Minibinder variants against a bacterial nucleotidyltransferase domain-containing protein

The target was a nucleotidyltransferase domain-containing protein from bacteria.

Target sequence: MKYGLKDSVIESIVNVFSKHPKIERVLIYGSRAKGNYKNGSDIDLTLIGQNINMKDLNKLYLDLDELYLPYSFDISIYEKIKNIDLVDHINRIGIIIYAKSN

Starting binder sequence: SQEFPKLQEEFMEVITRMIVELRKAGKITPDEVKKLKEVREKVKKAKSIGEVRQVFIEFIADPELFRLFIEALKEMSEELREIALDVIERLLQ

Predicted starting complex, target first:
Amino acid sequence: MKYGLKDSVIESIVNVFSKHPKIERVLIYGSRAKGNYKNGSDIDLTLIGQNINMKDLNKLYLDLDELYLPYSFDISIYEKIKNIDLVDHINRIGIIIYAKSN
Amino acid sequence: SQEFPKLQEEFMEVITRMIVELRKAGKITPDEVKKLKEVREKVKKAKSIGEVRQVFIEFIADPELFRLFIEALKEMSEELREIALDVIERLLQ
């Protein structure tokens, strides 16, 4: 179990990311990355990649929600984040949970 | 490019975005989320544009679902609202 999530949950989420070709990396941050999460804590994710737009993000939300997990996702596009405090938090605390490779 | 599978998926995406926005705003209950997810399942099971359109008609005719739709539109950014309304406009055709 990592970040308060079962390994099977993490594998399912990563499998979804792998089907989105514009996504190069996904970082988890927030309470789950820090280890101070509660049962109802969101899964805070940020996407790094090329030309990720809002329609891509809408598709990702649908694909993740169709896993029927008992979790809510809060997903941003890293390069489009305007809140400098959030960017600083992600840079300090963020953990890569998916990297497109090979 | 097939219009039906694309519009079907886009309607499912709109419903999902509604849930995301309303949860962030604290304007949706777990029962309301379940109701929206049931609509999305009906859209997913549709086998034609006519069936997708029928689910949409039932969706806007339901006072609770319509209220949630209006509230979600208010929470969306301009870009997201434009995307959602484009899908709705095509469903009305």

All structures were computed, and every statement about binding is a prediction from a modeled interface, not a measurement.

1. The first round tested R40K in helix 2 of the starting binder, the initial reference. Arg40 lay against target Leu62 and formed a salt bridge with target Asp65. The variant ranked far worse, and the model could not place it reliably on the target. Lysine kept the positive charge, so arginine's longer reach or broad guanidinium group probably mattered.

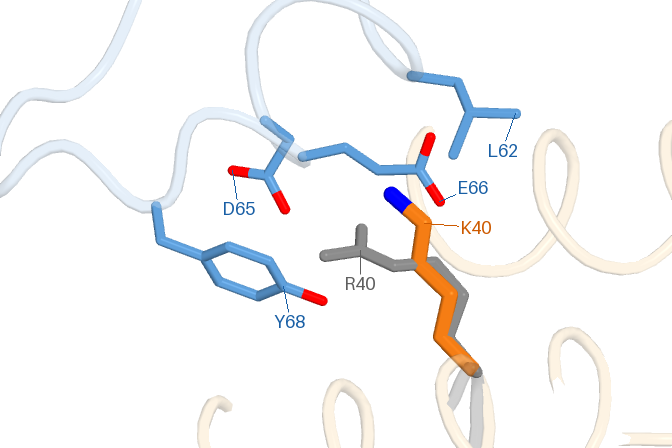
R40K overlaid on the reference pose near target Leu62, Asp65, Glu66 and Tyr68, with the old side chain gray, the new one orange and target residues blue. In every panel, a dashed line is a polar contact in that particular model; the text follows the consensus of the predictions, so the two can differ.

2. T16V + R40K paired the same lysine with a mutation at binder Thr16, which rested on target Tyr61 and Leu62 from helix 1. The pair was predicted to be very harmful and gave no dependable pose. R40K alone had done likewise, so little could be inferred about valine.

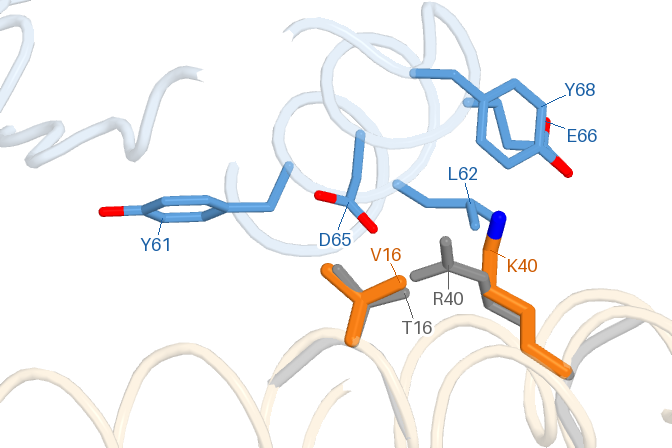
T16V + R40K overlaid on the reference pose, near target Tyr61, Leu62 and Asp65.

3. T16V + K37H changed Thr16, still against target Tyr61 and Leu62, and binder Lys37, which bridged from helix 2 to target Asp65. By the model, this variant was far more likely to bind, and it became the reference. Val16 kept threonine's contacts and also touched Asp65, while His37 hydrogen-bonded to that aspartate. Trading a hydroxyl for a methyl may have suited the nonpolar Tyr61 and Leu62 surface, but neither mutation was tested alone.

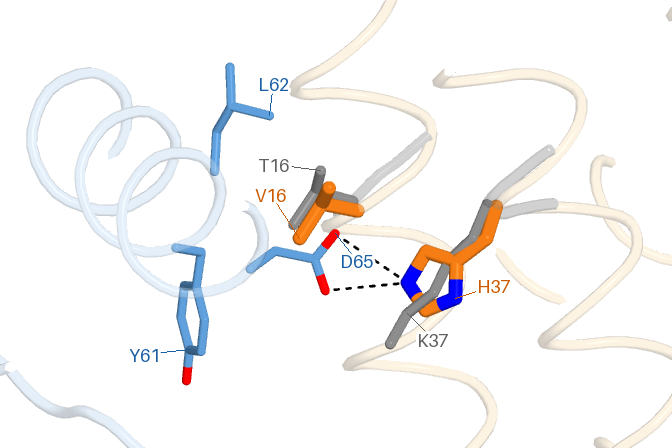
T16V + K37H with target Tyr61, Leu62 and Asp65.

4. V16L + L80I altered binder Val16, seated on target Tyr61, Leu62 and Asp65, and binder Leu80, which met target Met54 from helix 5. The result ranked far below the new reference, and its placement was uncertain. Leucine may have crowded the site at 16, or branching near the backbone may have fitted poorly at 80.

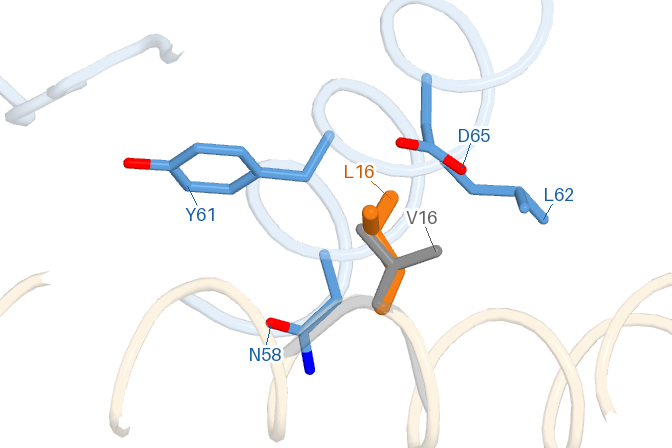
V16L superposed on the reference pose, with target Asn58, Tyr61, Leu62 and Asp65.

5. R23Y + R40M replaced binder Arg23, hydrogen-bonded to target Ser72, and binder Arg40, paired with target Asp65. The model judged binding far less likely and found no convincing arrangement. Methionine could not supply a salt bridge, which fitted a need for arginine at 40, although the tyrosine may also have contributed.

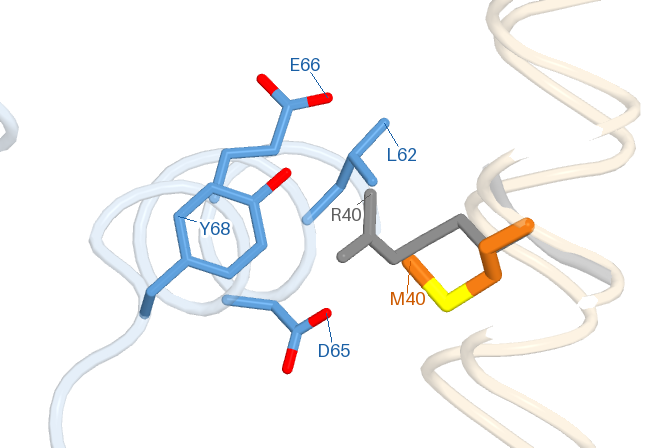
R40M superposed on the reference pose, with target Leu62, Asp65, Glu66 and Tyr68.

6. F69L changed binder Phe69, a helix 4 residue with no consistent target contact. The mutation was predicted to be strongly harmful, and no reliable complex emerged. Interface contacts did not explain this; the ring might have supported the binder's own fold.

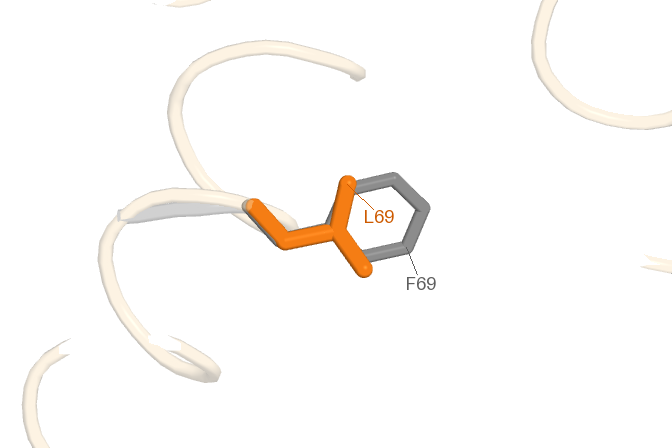
F69L overlaid on the reference pose, with no target residue near enough to draw.

7. In E13W + E79I, both mutations removed binder glutamates. Glu13 in helix 1 lay along target Asn58, Lys59 and Leu62, and Glu79 in helix 5 touched target Met54. The variant ranked far worse, with no trustworthy pose. Tryptophan's bulk or the loss of negative charge near Lys59 could have been responsible, but the effect of Ile79 could not be separated out.

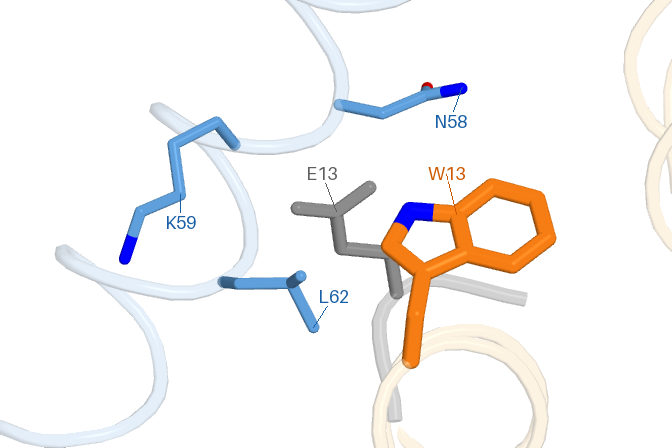
E13W with target Asn58, Lys59 and Leu62.

8. E41D + E79I shortened binder Glu41, which hydrogen-bonded from helix 2 to target Tyr68, and again replaced Glu79 beside target Met54. Binding was far less likely, by the model, and the pose was unresolved. Ile79 was common to this round and the previous one, which cast suspicion on it without isolating it.

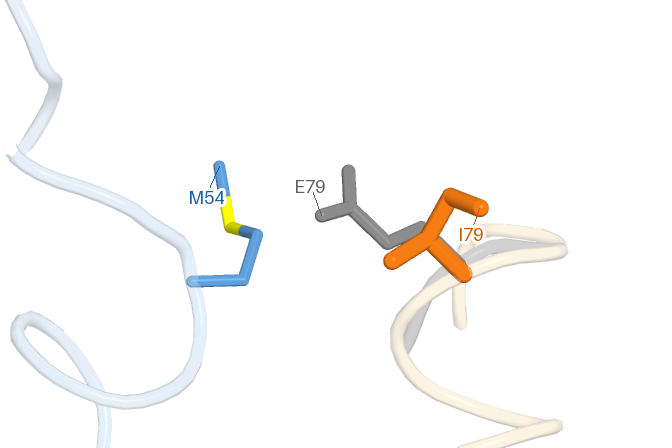
E79I laid onto the reference pose beside target Met54.

9. E13Q + D62N turned two binder acids into amides. Glu13 contacted target Asn58, Lys59 and Leu62, whereas the binder's loop residue Asp62 had no lasting target contact. The pair was predicted to be very harmful and could not be positioned with confidence. Glutamine nearly preserved glutamate's shape, suggesting that charge mattered at 13, though a disturbed loop was also possible.

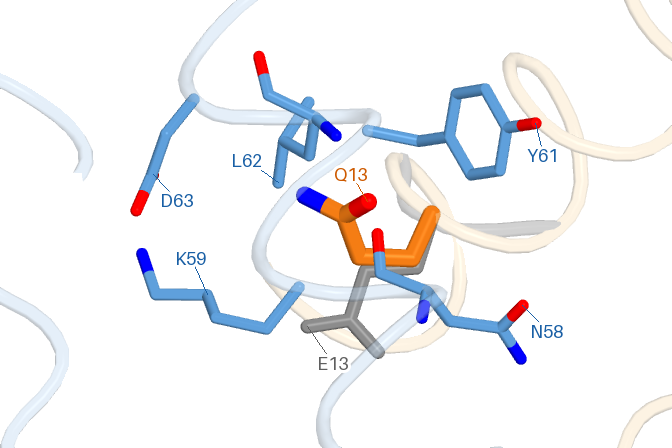
E13Q laid onto the reference pose, near target Asn58, Lys59 and Leu62.

10. E13N + R40V put shorter, neutral residues in place of binder Glu13, beside target Asn58, Lys59 and Leu62, and binder Arg40, the partner of target Asp65. It ranked far behind the reference and yielded no credible pose. Each mutation removed a charge near an opposite one on the target, so either might have sufficed.

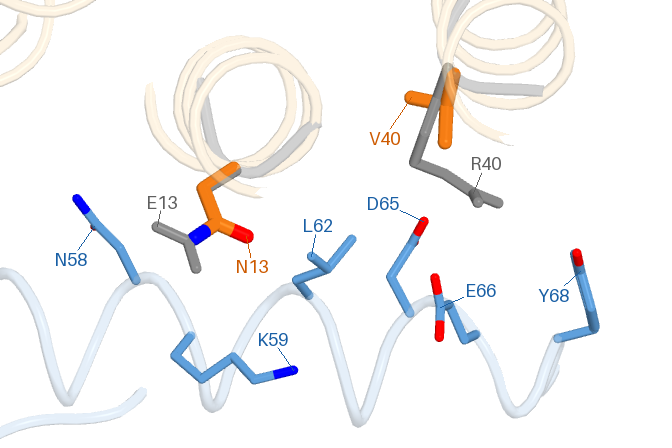
E13N + R40V overlaid on the reference pose, near target Asn58, Lys59, Leu62 and Asp65.

11. R17N + K24G changed two residues of binder helix 1. Arg17 hydrogen-bonded to target Asn58 and leaned on Tyr61, while Lys24 formed a salt bridge with target Asp74. This variant was far less likely to bind, by the model. It adopted a different pose, with Asn17 against target Met54 and the Gly24 backbone hydrogen-bonded to the backbone of target Lys82 and Asn83. One or both of the long basic side chains had probably helped to set the original orientation.

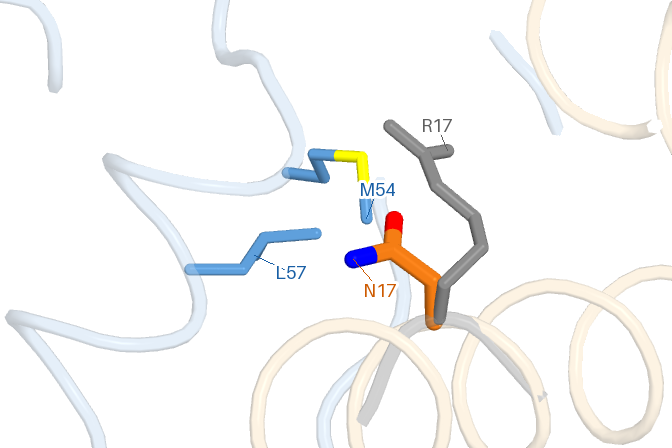
R17N with target Met54 and Leu57, the reference binder laid onto the variant's pose.

12. E13W + V16L enlarged binder Glu13, which touched target Asn58, Lys59 and Leu62, and binder Val16, which touched target Tyr61, Leu62 and Asp65. The combination ranked far worse and lacked a well-defined pose. Both positions faced Leu62, so crowding was plausible, though each mutation had only ever appeared with a partner.

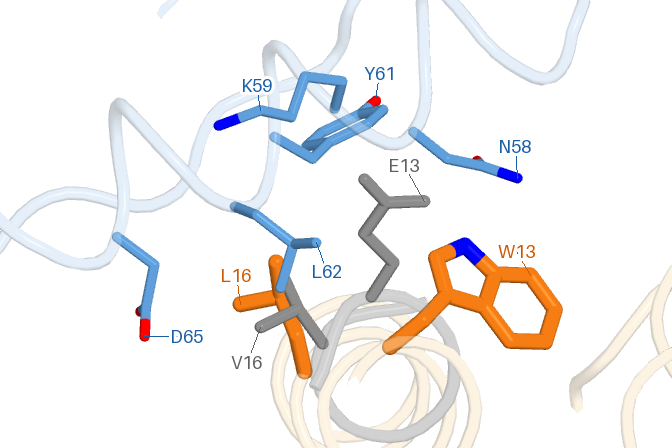
E13W + V16L with target Asn58, Lys59, Tyr61, Leu62 and Asp65.

13. I83D replaced binder Ile83, which rested on target Lys55 from helix 5. The mutation was predicted to be severely harmful. Asp83 made no persistent target contact, although binder Arg23 gained packing against target Ser72 and binder Arg40 a hydrogen bond to target Tyr68. The position apparently needed a larger, less polar side chain more than a charge opposite to the lysine's.

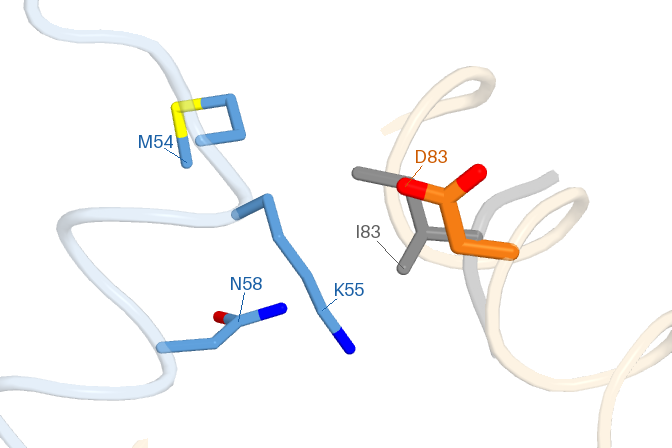
I83D with target Met54, Lys55 and Asn58.

14. E13Q + K45E neutralized binder Glu13, next to target Asn58, Lys59 and Leu62, and reversed the charge of binder Lys45, a helix 2 residue without a stable target contact. The model rated binding far less likely and offered no reliable placement. Gln13 had now fared poorly with two different partners outside the interface, which strengthened the case for an acid at 13 without proving it.

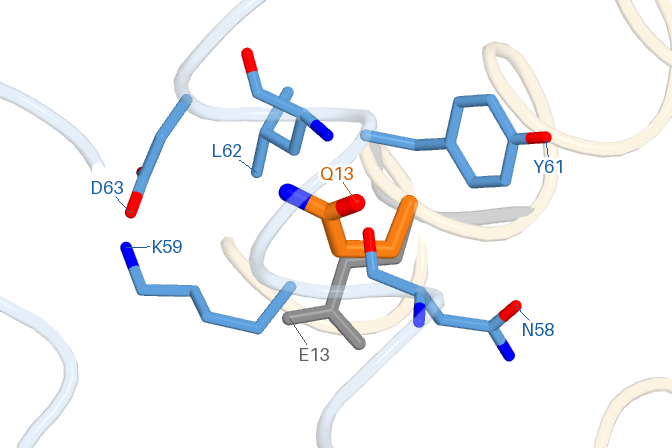
E13Q superposed on the reference pose, with target Asn58, Lys59, Tyr61, Leu62 and Asp63.

15. I83Y put an aromatic ring in place of binder Ile83, whose contact was target Lys55. The variant ranked better and became the reference, with T16V and K37H carried along. Tyr83 lay across target Met54, Lys55 and Asn58. Binder Glu9 and Glu13 also gained salt bridges to Lys55, and Glu13 now packed against it. The ring probably covered more of the target helix and may have steered the lysine toward those acids.

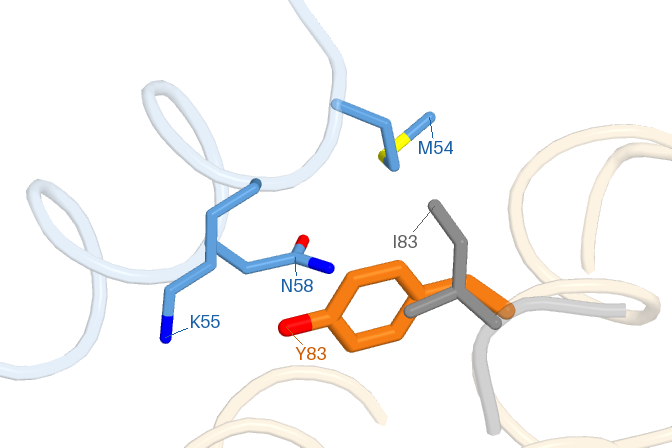
I83Y with target Met54, Lys55 and Asn58.

16. E41L replaced binder Glu41, the hydrogen-bond partner of target Tyr68. It was predicted to be harmless, ranking about level with the reference, and was not carried forward. Leu41 had no regular target contact; binder Arg40 gained a salt bridge to target Glu66, and binder Arg23 lost its packing on target Ser72. The Glu41 hydrogen bond seemed dispensable, or the new bridge offset its loss.

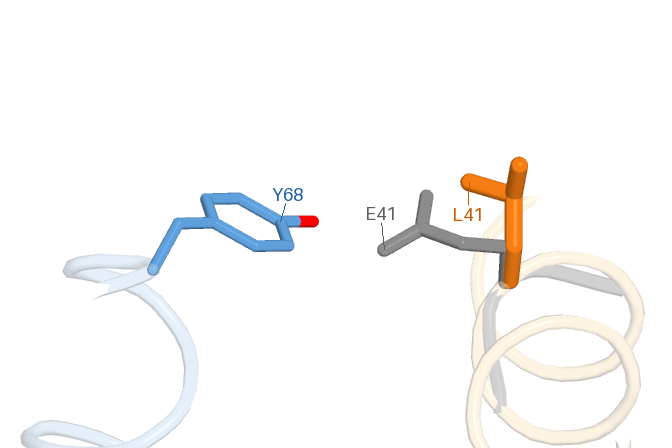
E41L beside target Tyr68.

17. E13L changed binder Glu13, which now lay against target Lys55, Asn58, Lys59 and Leu62 and formed a salt bridge with Lys55. The variant ranked far worse. Leu13 touched only Asn58 and Leu62, and binder Glu9 lost its own bridge to Lys55. An acid beside the target lysines was probably important, in keeping with the rounds containing tryptophan, glutamine or asparagine here.

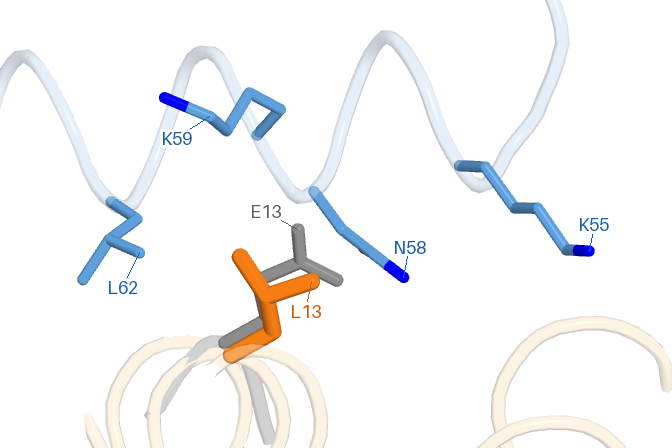
E13L with target Lys55, Asn58, Lys59 and Leu62.

The best design was that of round 15, T16V + K37H + I83Y. It ranked far better than the start, and its interface was predicted with confidence.

Final binder sequence: SQEFPKLQEEFMEVIVRMIVELRKAGKITPDEVKKLHEVREKVKKAKSIGEVRQVFIEFIADPELFRLFIEALKEMSEELREYALDVIERLLQ

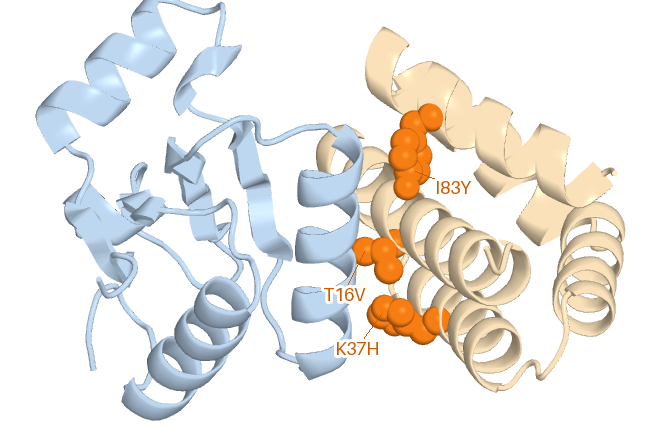
The whole final complex, with the target pale blue, the binder pale orange and the side chains from T16V + K37H + I83Y as orange spheres.

The predictions favored a binder that covered the target's helical face from Met54 to Glu66, with nonpolar packing at the center and complementary charges around it. Binder Met12, Val16 and Val20 covered target Tyr61 and Leu62, while binder Glu79, Leu80 and Tyr83 gathered around target Met54. At 83, tyrosine was preferred to isoleucine, and isoleucine strongly to aspartate. A compact valine at 16 and a hydrogen-bonding histidine at 37 were favored as a pair.

Around that center, the preferred design set acidic Glu9 and Glu13 against target Lys55 and Lys59, and basic Arg40, Lys44 and Lys24 against target Asp65, Glu66 and Asp74, respectively. Binder Arg17 and Arg23 hydrogen-bonded to target Asn58 and Ser72. Single mutations most clearly supported glutamate at 13 and arginine at 40, whereas position 41 tolerated leucine.

The predictions argued against lysine at binder position 40, leucine at 13, aspartate at 83 and leucine in place of Phe69, even though that ring lay outside the interface. On the less direct evidence of paired mutations, they also disfavored enlarging Val16, placing isoleucine at 79, and shortening Arg17 and Lys24 together.